Engineer: The target is bacterial benzoylsuccinyl-CoA thiolase: MADWFTADDGTVRLKGSRCTTCGTPYFPRNTLACRNPQCAGPKDGSELAEYLFSTRGRIWSYADARYKPPAPYVSPDPFEPYVVAAVELEVEQMVILGQVVRGLTVDDLAVGMPVELTLGVLYEDEDAEHTVWMWRPVDA

The starting minibinder is: GLVESPEHALYVLFQAAQVIQDLKRFSPNASPEEKEAYREEMREILEEYERVAGEDFEDDEFFEKLYKLLLKLAQ

Structure prediction before any mutation:
């Protein structure tokens, strides 16, 4: 997961690719070729550059998770339900799936709600906390 | 099963999400043959995910809910 995002300067950003010819973004990283059929680029991968995505989007859809995840995932004890969301980034107009920060339920969320990327702990084991991006509501 | 880690399963899911979104972004300008190629690639990636993840993550609600959102995105 570390190669999928950065947390530099306290800002969490997804890492992907962007075509330097037509501007099409890709997440996860595309290293092969731009897939836009209307793109005039060379289509050999040289047109793809590393890209850091914007951080804000709006909830497109979401679903709750009401059961404890299996091993190797470690969940809170007692278990707290959590939410997974599909979020459309405002700048890129691209949908990114991910978990919503712990402590929120479906009653706290709505389609169209503004959210932003943050870093969260997906699970812990004996050695480390394993972090990933998560979505959090933006204060209105 | 063939998926050895949660990160690999997420990678396959996100690749499928990318292909679905390519279909949606490029369909207005794509030939019928190009549209069908995108649909076939999406179908193949989803079938690979179901085959592989069903062995290791069939009861994992996190992946189940992500996959449900992915299918909604494919509509």
């Amino acid at each position: 997961m570390a190669d999928w995002f950065t947390a530099d300067d306290g800002t969490v950003r997804l890492k992907g690719s962007r075509c330097t010819t037509c501007g099409t973004p890709y997440f996860p990283r595309n290293t092969l070729a731009c897939r836009n059929p209307q793109c005039a680029g060379p289509k050999d991968g040289s047109e793809l550059a590393e890209y850091l995505f914007s951080t804000r989007g709006r909830i497109w859809s979401y679903a709750d998770a009401r059961y404890k995840p299996p091993a190797p995932y470690v969940s809170p004890d007692p278990f707290e339900p959590y939410v997974v969301a599909a979020v459309e980034l405002e700048v890129e107009q691209m949908v990114i799936l991910g978990q919503v920060v712990r402590g929120l339920t479906v009653d706290d969320l709505a389609v169209g709600m503004p959210v932003e990327l943050t870093l969260g702990v997906l699970y812990e084991d004996e050695d480390a906390e394993h972090t990933v991006w998560m979505w959090r509501p933006v204060d209105a | 099963g063939l998926v050895e880690s949660p990160e690999h399963a997420l990678y396959v899911l996100f690749q499928a999400a990318q292909v679905i979104q390519d279909l949606k972004r490029f369909s207005p300008n794509a030939s019928p043959e190009e549209k069908e190629a995108y649909r076939e690639e999406m179908r193949e990636i989803l079938e690979e995910y179901e085959r592989v993840a069903g062995e290791d993550f069939e009861d994992d609600e996190f992946f189940e809910k992500l996959y449900k959102l992915l299918l909604k995105l494919a509509q």

Analyst: However plausible, the structures and binding effects discussed here are predictions, not measurements.

Engineer: The first mutant carries E7T, Y38H and L73V, one per helix. Originally, E7 hydrogen-bonds to target W4, Y38 to target R35's backbone, and L73 rests against target W60 and V95. Does it weaken or strengthen association?

Analyst: It greatly weakens predicted association, so the starting design remains the current lead. No reliable placement emerges, leaving the cause unclear.

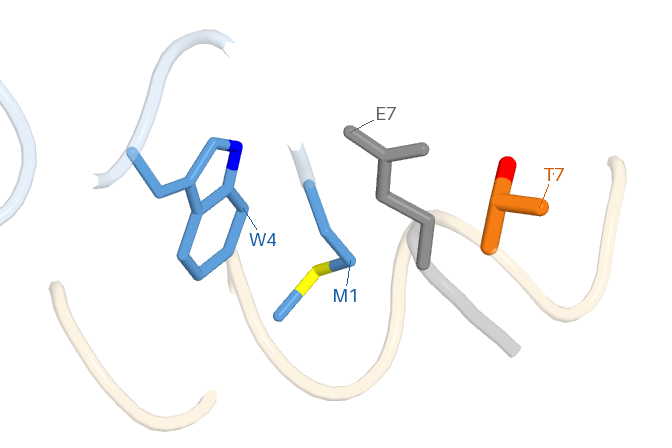
E7T overlaid on the earlier pose near target M1 and W4, with the old side chain gray, the new orange and target residues blue. Dashes in these pictures mark polar contacts in a single prediction; only those that persist from model to model count as bonds in the text.

Engineer: Binder R25 in helix 1 hydrogen-bonds to target P25's backbone, and F62 in helix 3 contacts target Y82, V84 and L122. Do R25V and F62W weaken the interaction?

Analyst: Yes, predicted binding falls sharply, and the lead stays. The binder has no dependable pose, so neither substitution can be singled out.

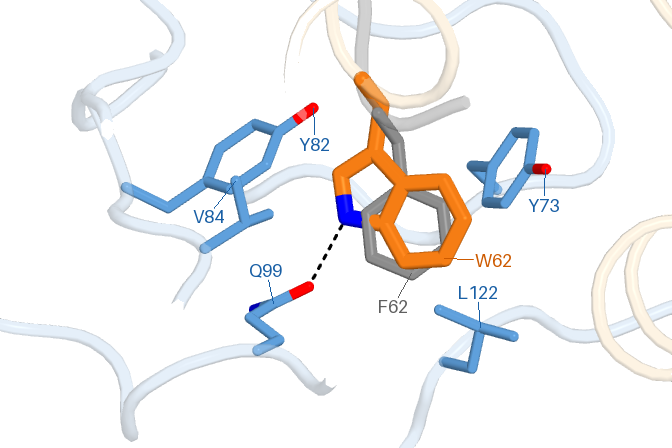
F62W with target Y73, Y82, V84, Q99 and L122.

Engineer: E40K in helix 2 and K68E in helix 3 replace residues without steady target contacts. Is binding increased, decreased or unchanged?

Analyst: Predicted binding is increased, and this becomes the current lead. K40 stays uninvolved and E68 grazes target A63. Binder Q18 gains a hydrogen bond to target P28's backbone, and L69 reaches target L97. Redistributed charge may help indirectly.

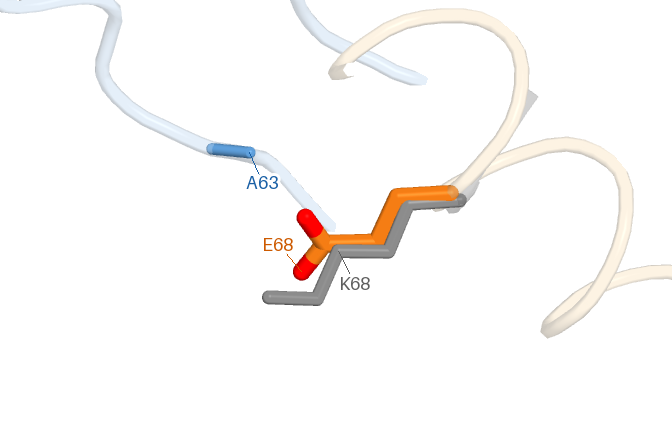
K68E beside target A63.

Engineer: In helix 1, L10 touches target M1 and F14 meets target W4, P28, L97 and W133; E68 brushes target A63. Do L10V, F14W and E68Y weaken or strengthen association?

Analyst: They greatly weaken modelled association and are dropped. V10 and Y68 lack steady contacts, while W14 hydrogen-bonds to target L97's backbone but leaves P28. The larger ring may fit this hydrophobic patch poorly.

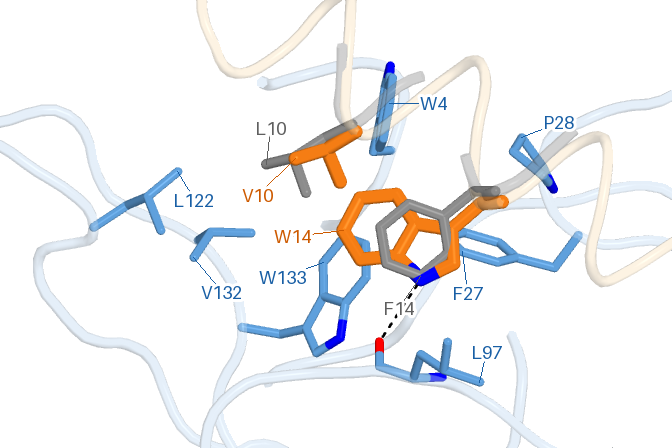
F14W and L10V with target W4, P28, L97 and W133.

Engineer: P6 in helix 1 contacts target Y123, loop residue E58 has no steady partner, and K72 in helix 3 lies against target W60 and hydrogen-bonds to S61. Do P6R, E58P and K72R weaken the interaction?

Analyst: No, the predicted interaction tightens, and all three join the current lead. R6 and P58 only skim target L122 and P70, respectively. R72 keeps both partners and adds a hydrogen bond to target Y62's backbone. Arginine's extra donors may help, though its effect is not isolated.

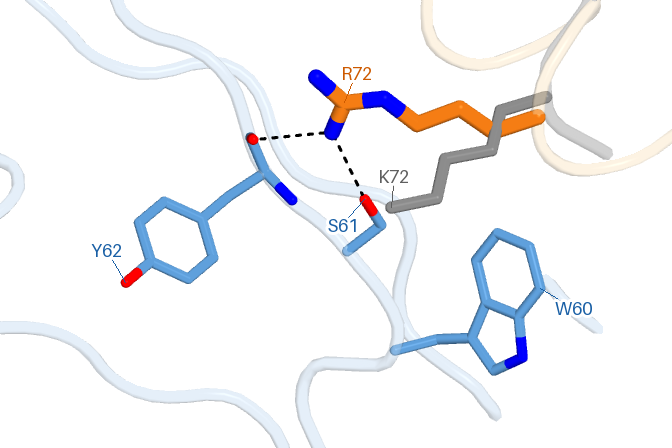
K72R with target W60, S61 and Y62.

Engineer: F26 in helix 1 covers target T24, R35, N36 and P37, L66 in helix 3 meets target V84 and L97, and R72 makes those hydrogen bonds. How would you classify F26M, L66F and R72I?

Analyst: Predicted binding is decreased, so the lead stands. F66 adds target G98, but M26 retains only target P37, and I72 only W60. Losing a broad ring and hydrogen-bond donors probably outweighs the gain.

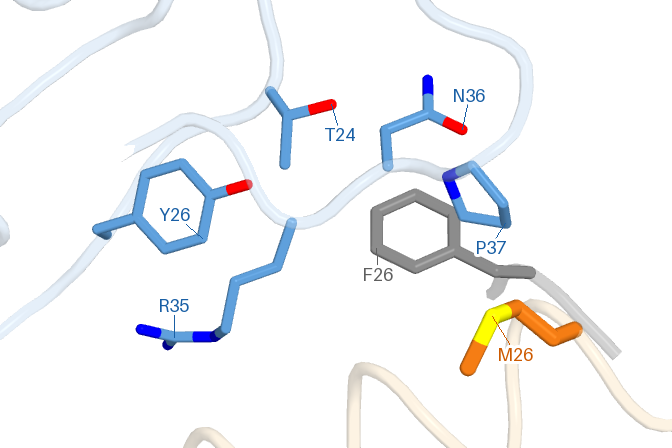
F26M with target T24, R35, N36 and P37.

Engineer: R25 now grazes target T24, P25 and M94, F62 contacts target Y82 and V84, and R72 spans target W60 to Y62. Do R25L, F62L and R72E weaken or strengthen association?

Analyst: They weaken it severely in the prediction and are discarded. L25 disengages, L62 loses target V84 despite a backbone hydrogen bond to Y82, and E72 loses the bond to target Y62. Reduced hold on these strands may contribute.

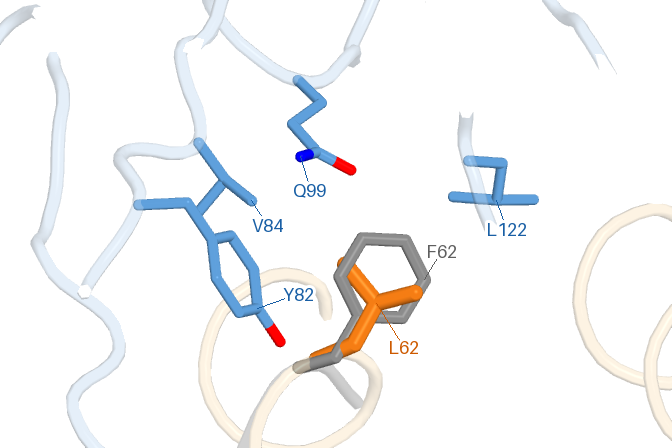
F62L with target Y82, V84, Q99 and L122.

Engineer: In helix 1, E7 and Q18 hydrogen-bond to the target backbone at M1 and F27, respectively. L69 in helix 3 nestles among target S61, Y62, V84, A85 and L97. Do E7L, Q18D and L69I weaken the interaction?

Analyst: Yes, computed binding is far weaker, and the lead holds. Both hydrogen bonds vanish, although D18 forms a salt bridge with target R35. I69 trades target S61 and L97 for A63. The new charge pair apparently cannot compensate.

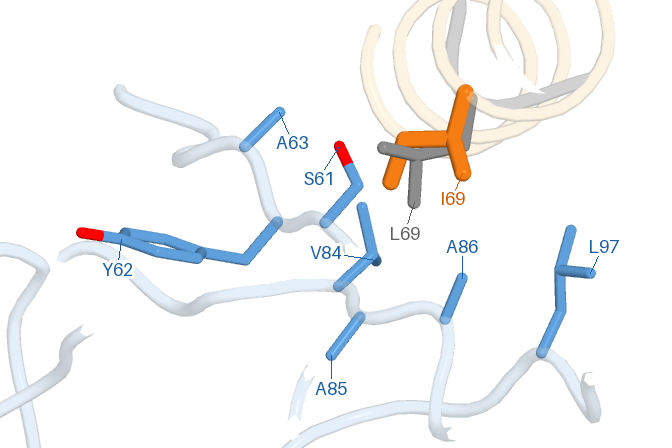
L69I with target S61, Y62, A63, V84, A85 and L97.

Engineer: E34 in helix 2 brushes target P37, and F62 rests on target Y82 and V84. Is binding increased, decreased or unchanged with E34L and F62N?

Analyst: Decreased, by prediction, so neither is kept. L34 settles against target P37, but N62 loses target V84. A small polar amide probably covers that nonpolar surface poorly.

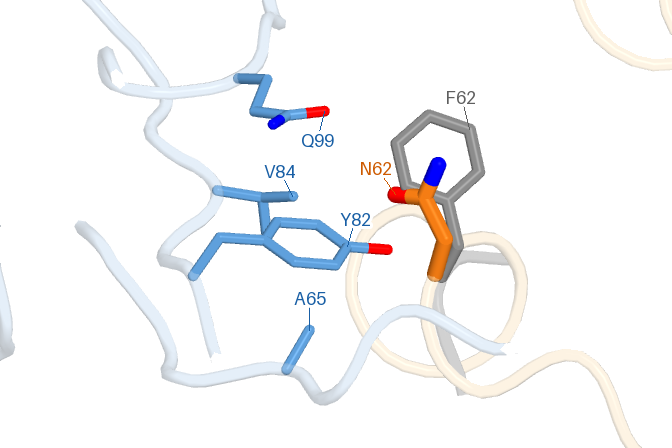
F62N with target A65, Y82, V84 and Q99.

Engineer: E7 hydrogen-bonds to target M1, F26 covers target T24 and R35 to P37, and loop residue N29's backbone bonds to target Q38. Do E7Y, F26E and N29Q weaken or strengthen association?

Analyst: They weaken predicted association, leaving the lead in place. Y7 touches target M1 and W4, but both hydrogen bonds disappear and E26 keeps only target P37. Glutamate seems a poor substitute for the ring's flat face.

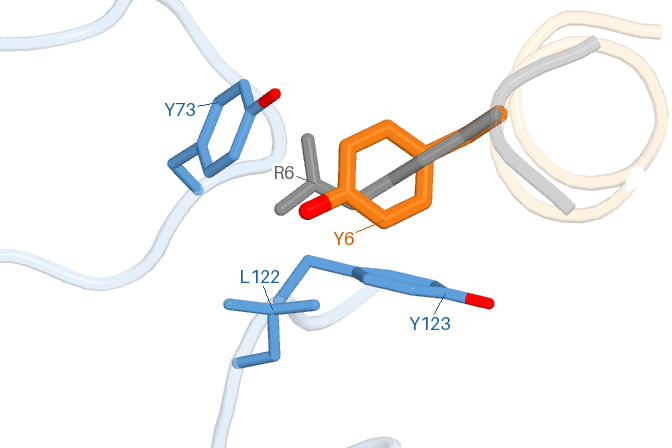
F26E and N29Q with target T24, R35, P37 and Q38.

Engineer: D22 in helix 1 forms a salt bridge with target R35, loop residue F57 touches target Y73, and F62 meets target Y82 and V84. Do D22E, F57L and F62E weaken the interaction?

Analyst: Yes, a large loss is predicted, and they are dropped. E22 preserves the bridge, L57 disengages, and E62 exchanges target V84 for a hydrogen bond to Q99. Lost aromatic packing is a likely cause.

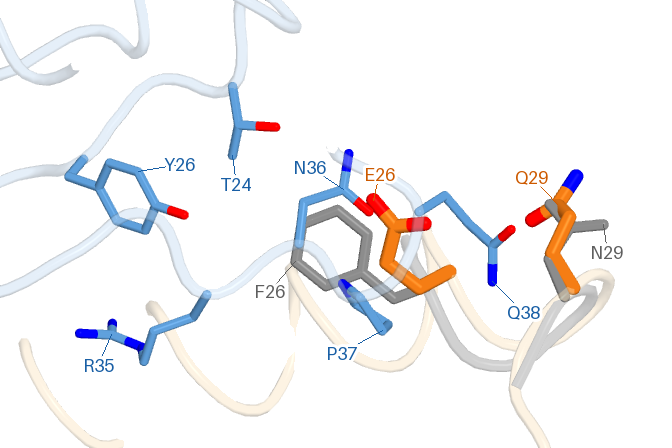
F26E and N29Q with target T24, R35, P37 and Q38.



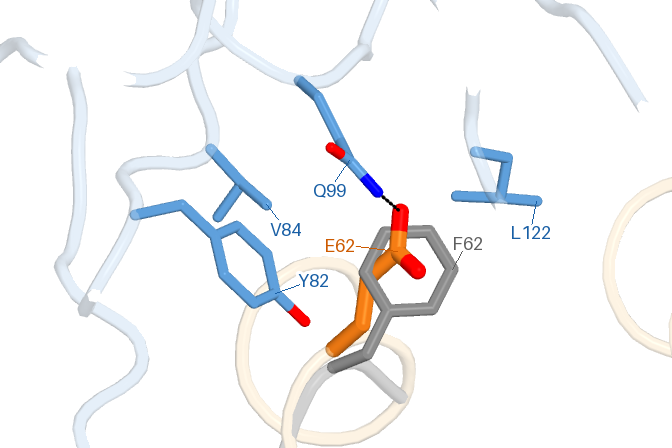
F62E with target Y82, V84, Q99 and L122.

Engineer: L10 contacts target M1 and W4, R25 skims target T24, P25 and M94, and F62 covers target Y82 and V84. How would you classify L10F, R25Y and F62Q?

Analyst: Predicted binding is greatly decreased, so the lead stays. The placement is too uncertain for contacts to explain why.

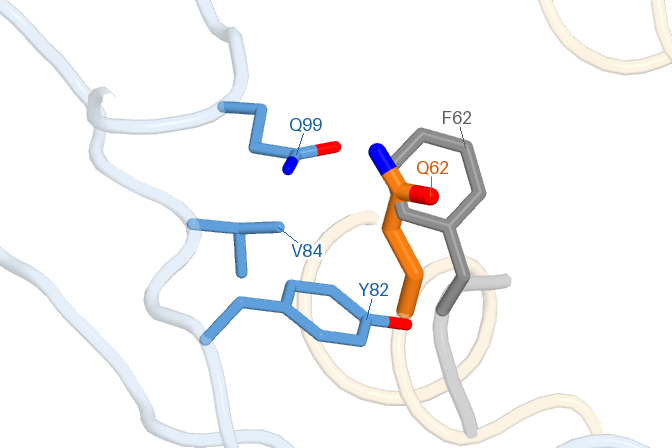
F62Q overlaid on the earlier pose near target Y82, V84 and Q99.

Engineer: R6 grazes target L122, Q18 engages target Y26 and F27, and D22 pairs with target R35. Do R6T, Q18V and D22S weaken or strengthen association?

Analyst: They greatly weaken modelled association and are discarded. The binder sits differently, with T6 free, V18 against target D64, A65 and V84, and S22 bonded to target D64's backbone. The original polar contacts may help orient helix 1.

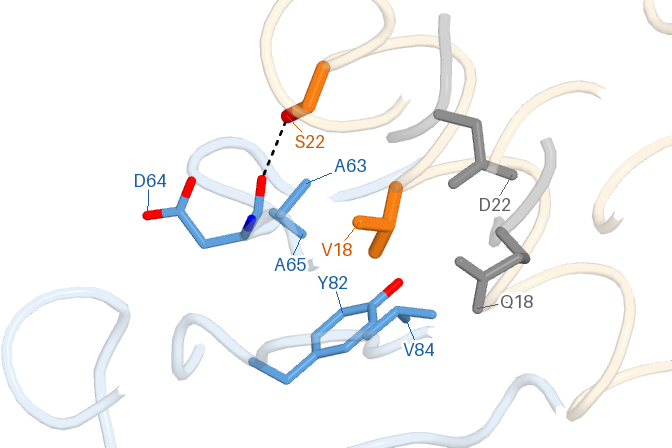
Q18V and D22S near target D64, A65 and V84, with the old binder overlaid on the new pose.

Engineer: F14 sits among target W4, F27, P28, L97 and W133, R25 lightly meets the target around P25, and F26 covers the target's R35 loop. Do F14Y, R25Q and F26S weaken the interaction?

Analyst: Yes, expected binding drops steeply, and the lead holds. Making two hydrophobic contacts more polar could be costly, but without a trustworthy pose that is conjecture.

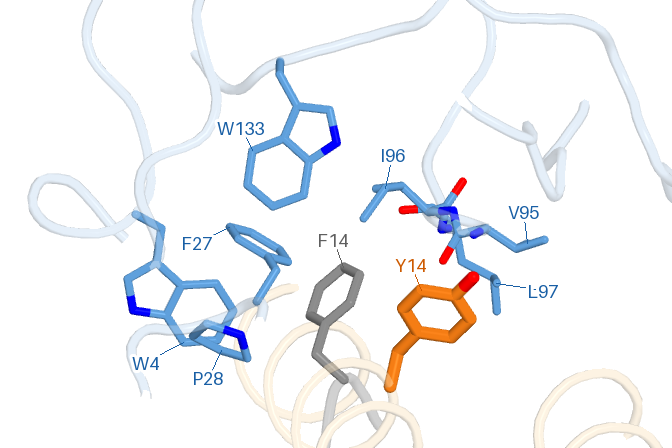
F14Y overlaid on the earlier pose near target W4, F27, P28, L97 and W133.

Engineer: Q21 in helix 1 lies against target V95 and hydrogen-bonds to its backbone, while E68 brushes target A63. Is binding increased, decreased or unchanged with Q21E and E68H?

Analyst: Predicted binding is decreased, so neither is kept. E21 retains the bond but loses the packing, and H68 has no steady partner. A charge may be unwelcome beside that nonpolar valine.

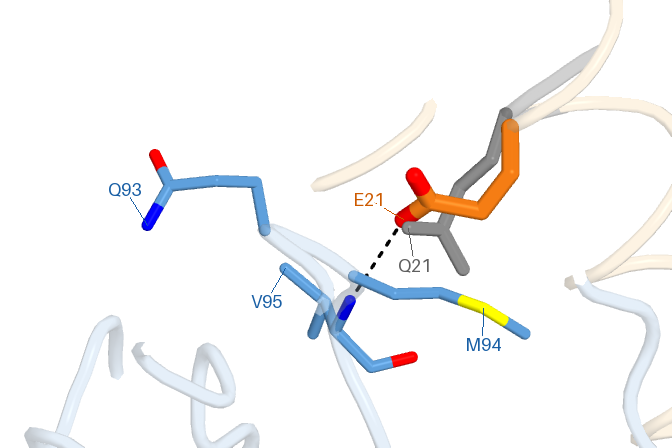
Q21E with target Q93, M94 and V95.

Engineer: E41 in helix 2 forms a salt bridge with target R35, L69 fills the patch around target V84, and R72 bonds to target S61 and Y62. Do E41S, L69V and R72L weaken or strengthen association?

Analyst: They sharply weaken predicted association, and the lead stands. The bridge and hydrogen bonds vanish, L72 keeps target W60, and V69 touches only target Y62 and A86. Shorter reach and lost polar contacts probably both matter.

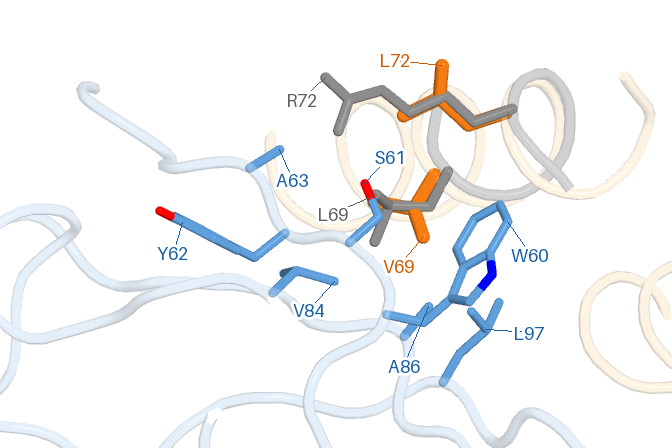
L69V and R72L with target W60, S61, Y62, V84 and A86.

Engineer: E7 and Q21 hydrogen-bond to the target backbone at M1 and V95, respectively. Do E7L and Q21R weaken the interaction?

Analyst: Yes, computed binding is far weaker, so both are dropped. The pose shifts and both bonds go; L7 still touches target M1, while R21 only grazes target M94. Leucine's side chain cannot hydrogen-bond, and arginine may be too long here.

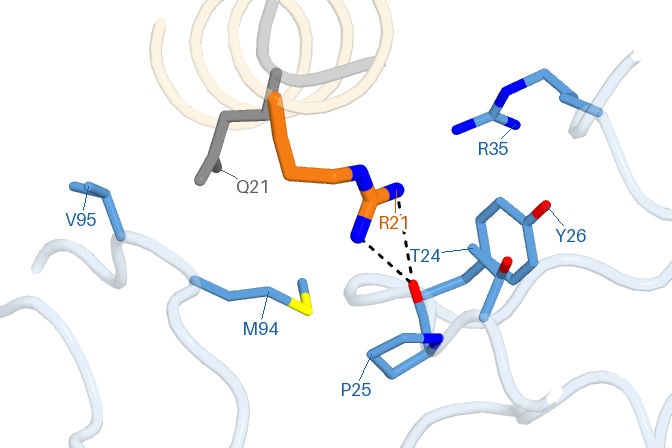
Q21R with target Y26, R35, M94 and V95.

Engineer: E41 pairs with target R35, K65 in helix 3 contacts target A63 and D64, and L69 occupies the target's V84 patch. How would you classify E41I, K65E and L69A?

Analyst: Predicted binding is greatly decreased, and the lead remains. I41 loses the bridge, E65 moves to target A65, and A69 scarcely reaches target V84 and L97. Alanine probably leaves a gap, and target D64 may repel E65.

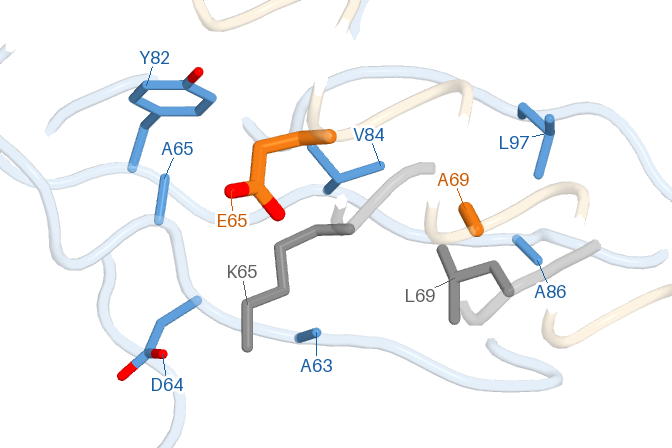
L69A and K65E with target D64, A65, V84 and L97.

Engineer: Which design is best overall?

Analyst: The one carrying P6R, E40K, E58P, K68E and K72R, predicted to bind far better than the start: GLVESREHALYVLFQAAQVIQDLKRFSPNASPEEKEAYRKEMREILEEYERVAGEDFPDDEFFEKLYELLLRLAQ

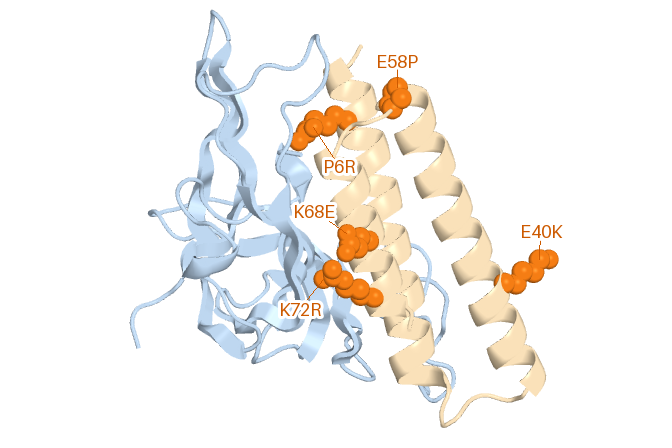
The final complex, with the target pale blue, the binder pale orange and side chains that differ from the start as orange spheres.

Engineer: What does this target want from a binder?

Analyst: The predictions favor phenylalanine at binder positions 14, 26 and 62, against target W4 and L97, the R35 loop, and Y82 and V84, respectively. They also favor leucine at 69 across the target's strands.

Around these, they favor E7, Q18 and Q21 bonding to the target backbone, acids at 22 and 41 facing target R35, and arginine at 72 reaching target S61 and Y62. They disfavor resizing the hydrophobic anchors, making them polar, charging position 21 or giving up backbone hydrogen bonds. Because every mutant combines substitutions, each individual preference remains an inference.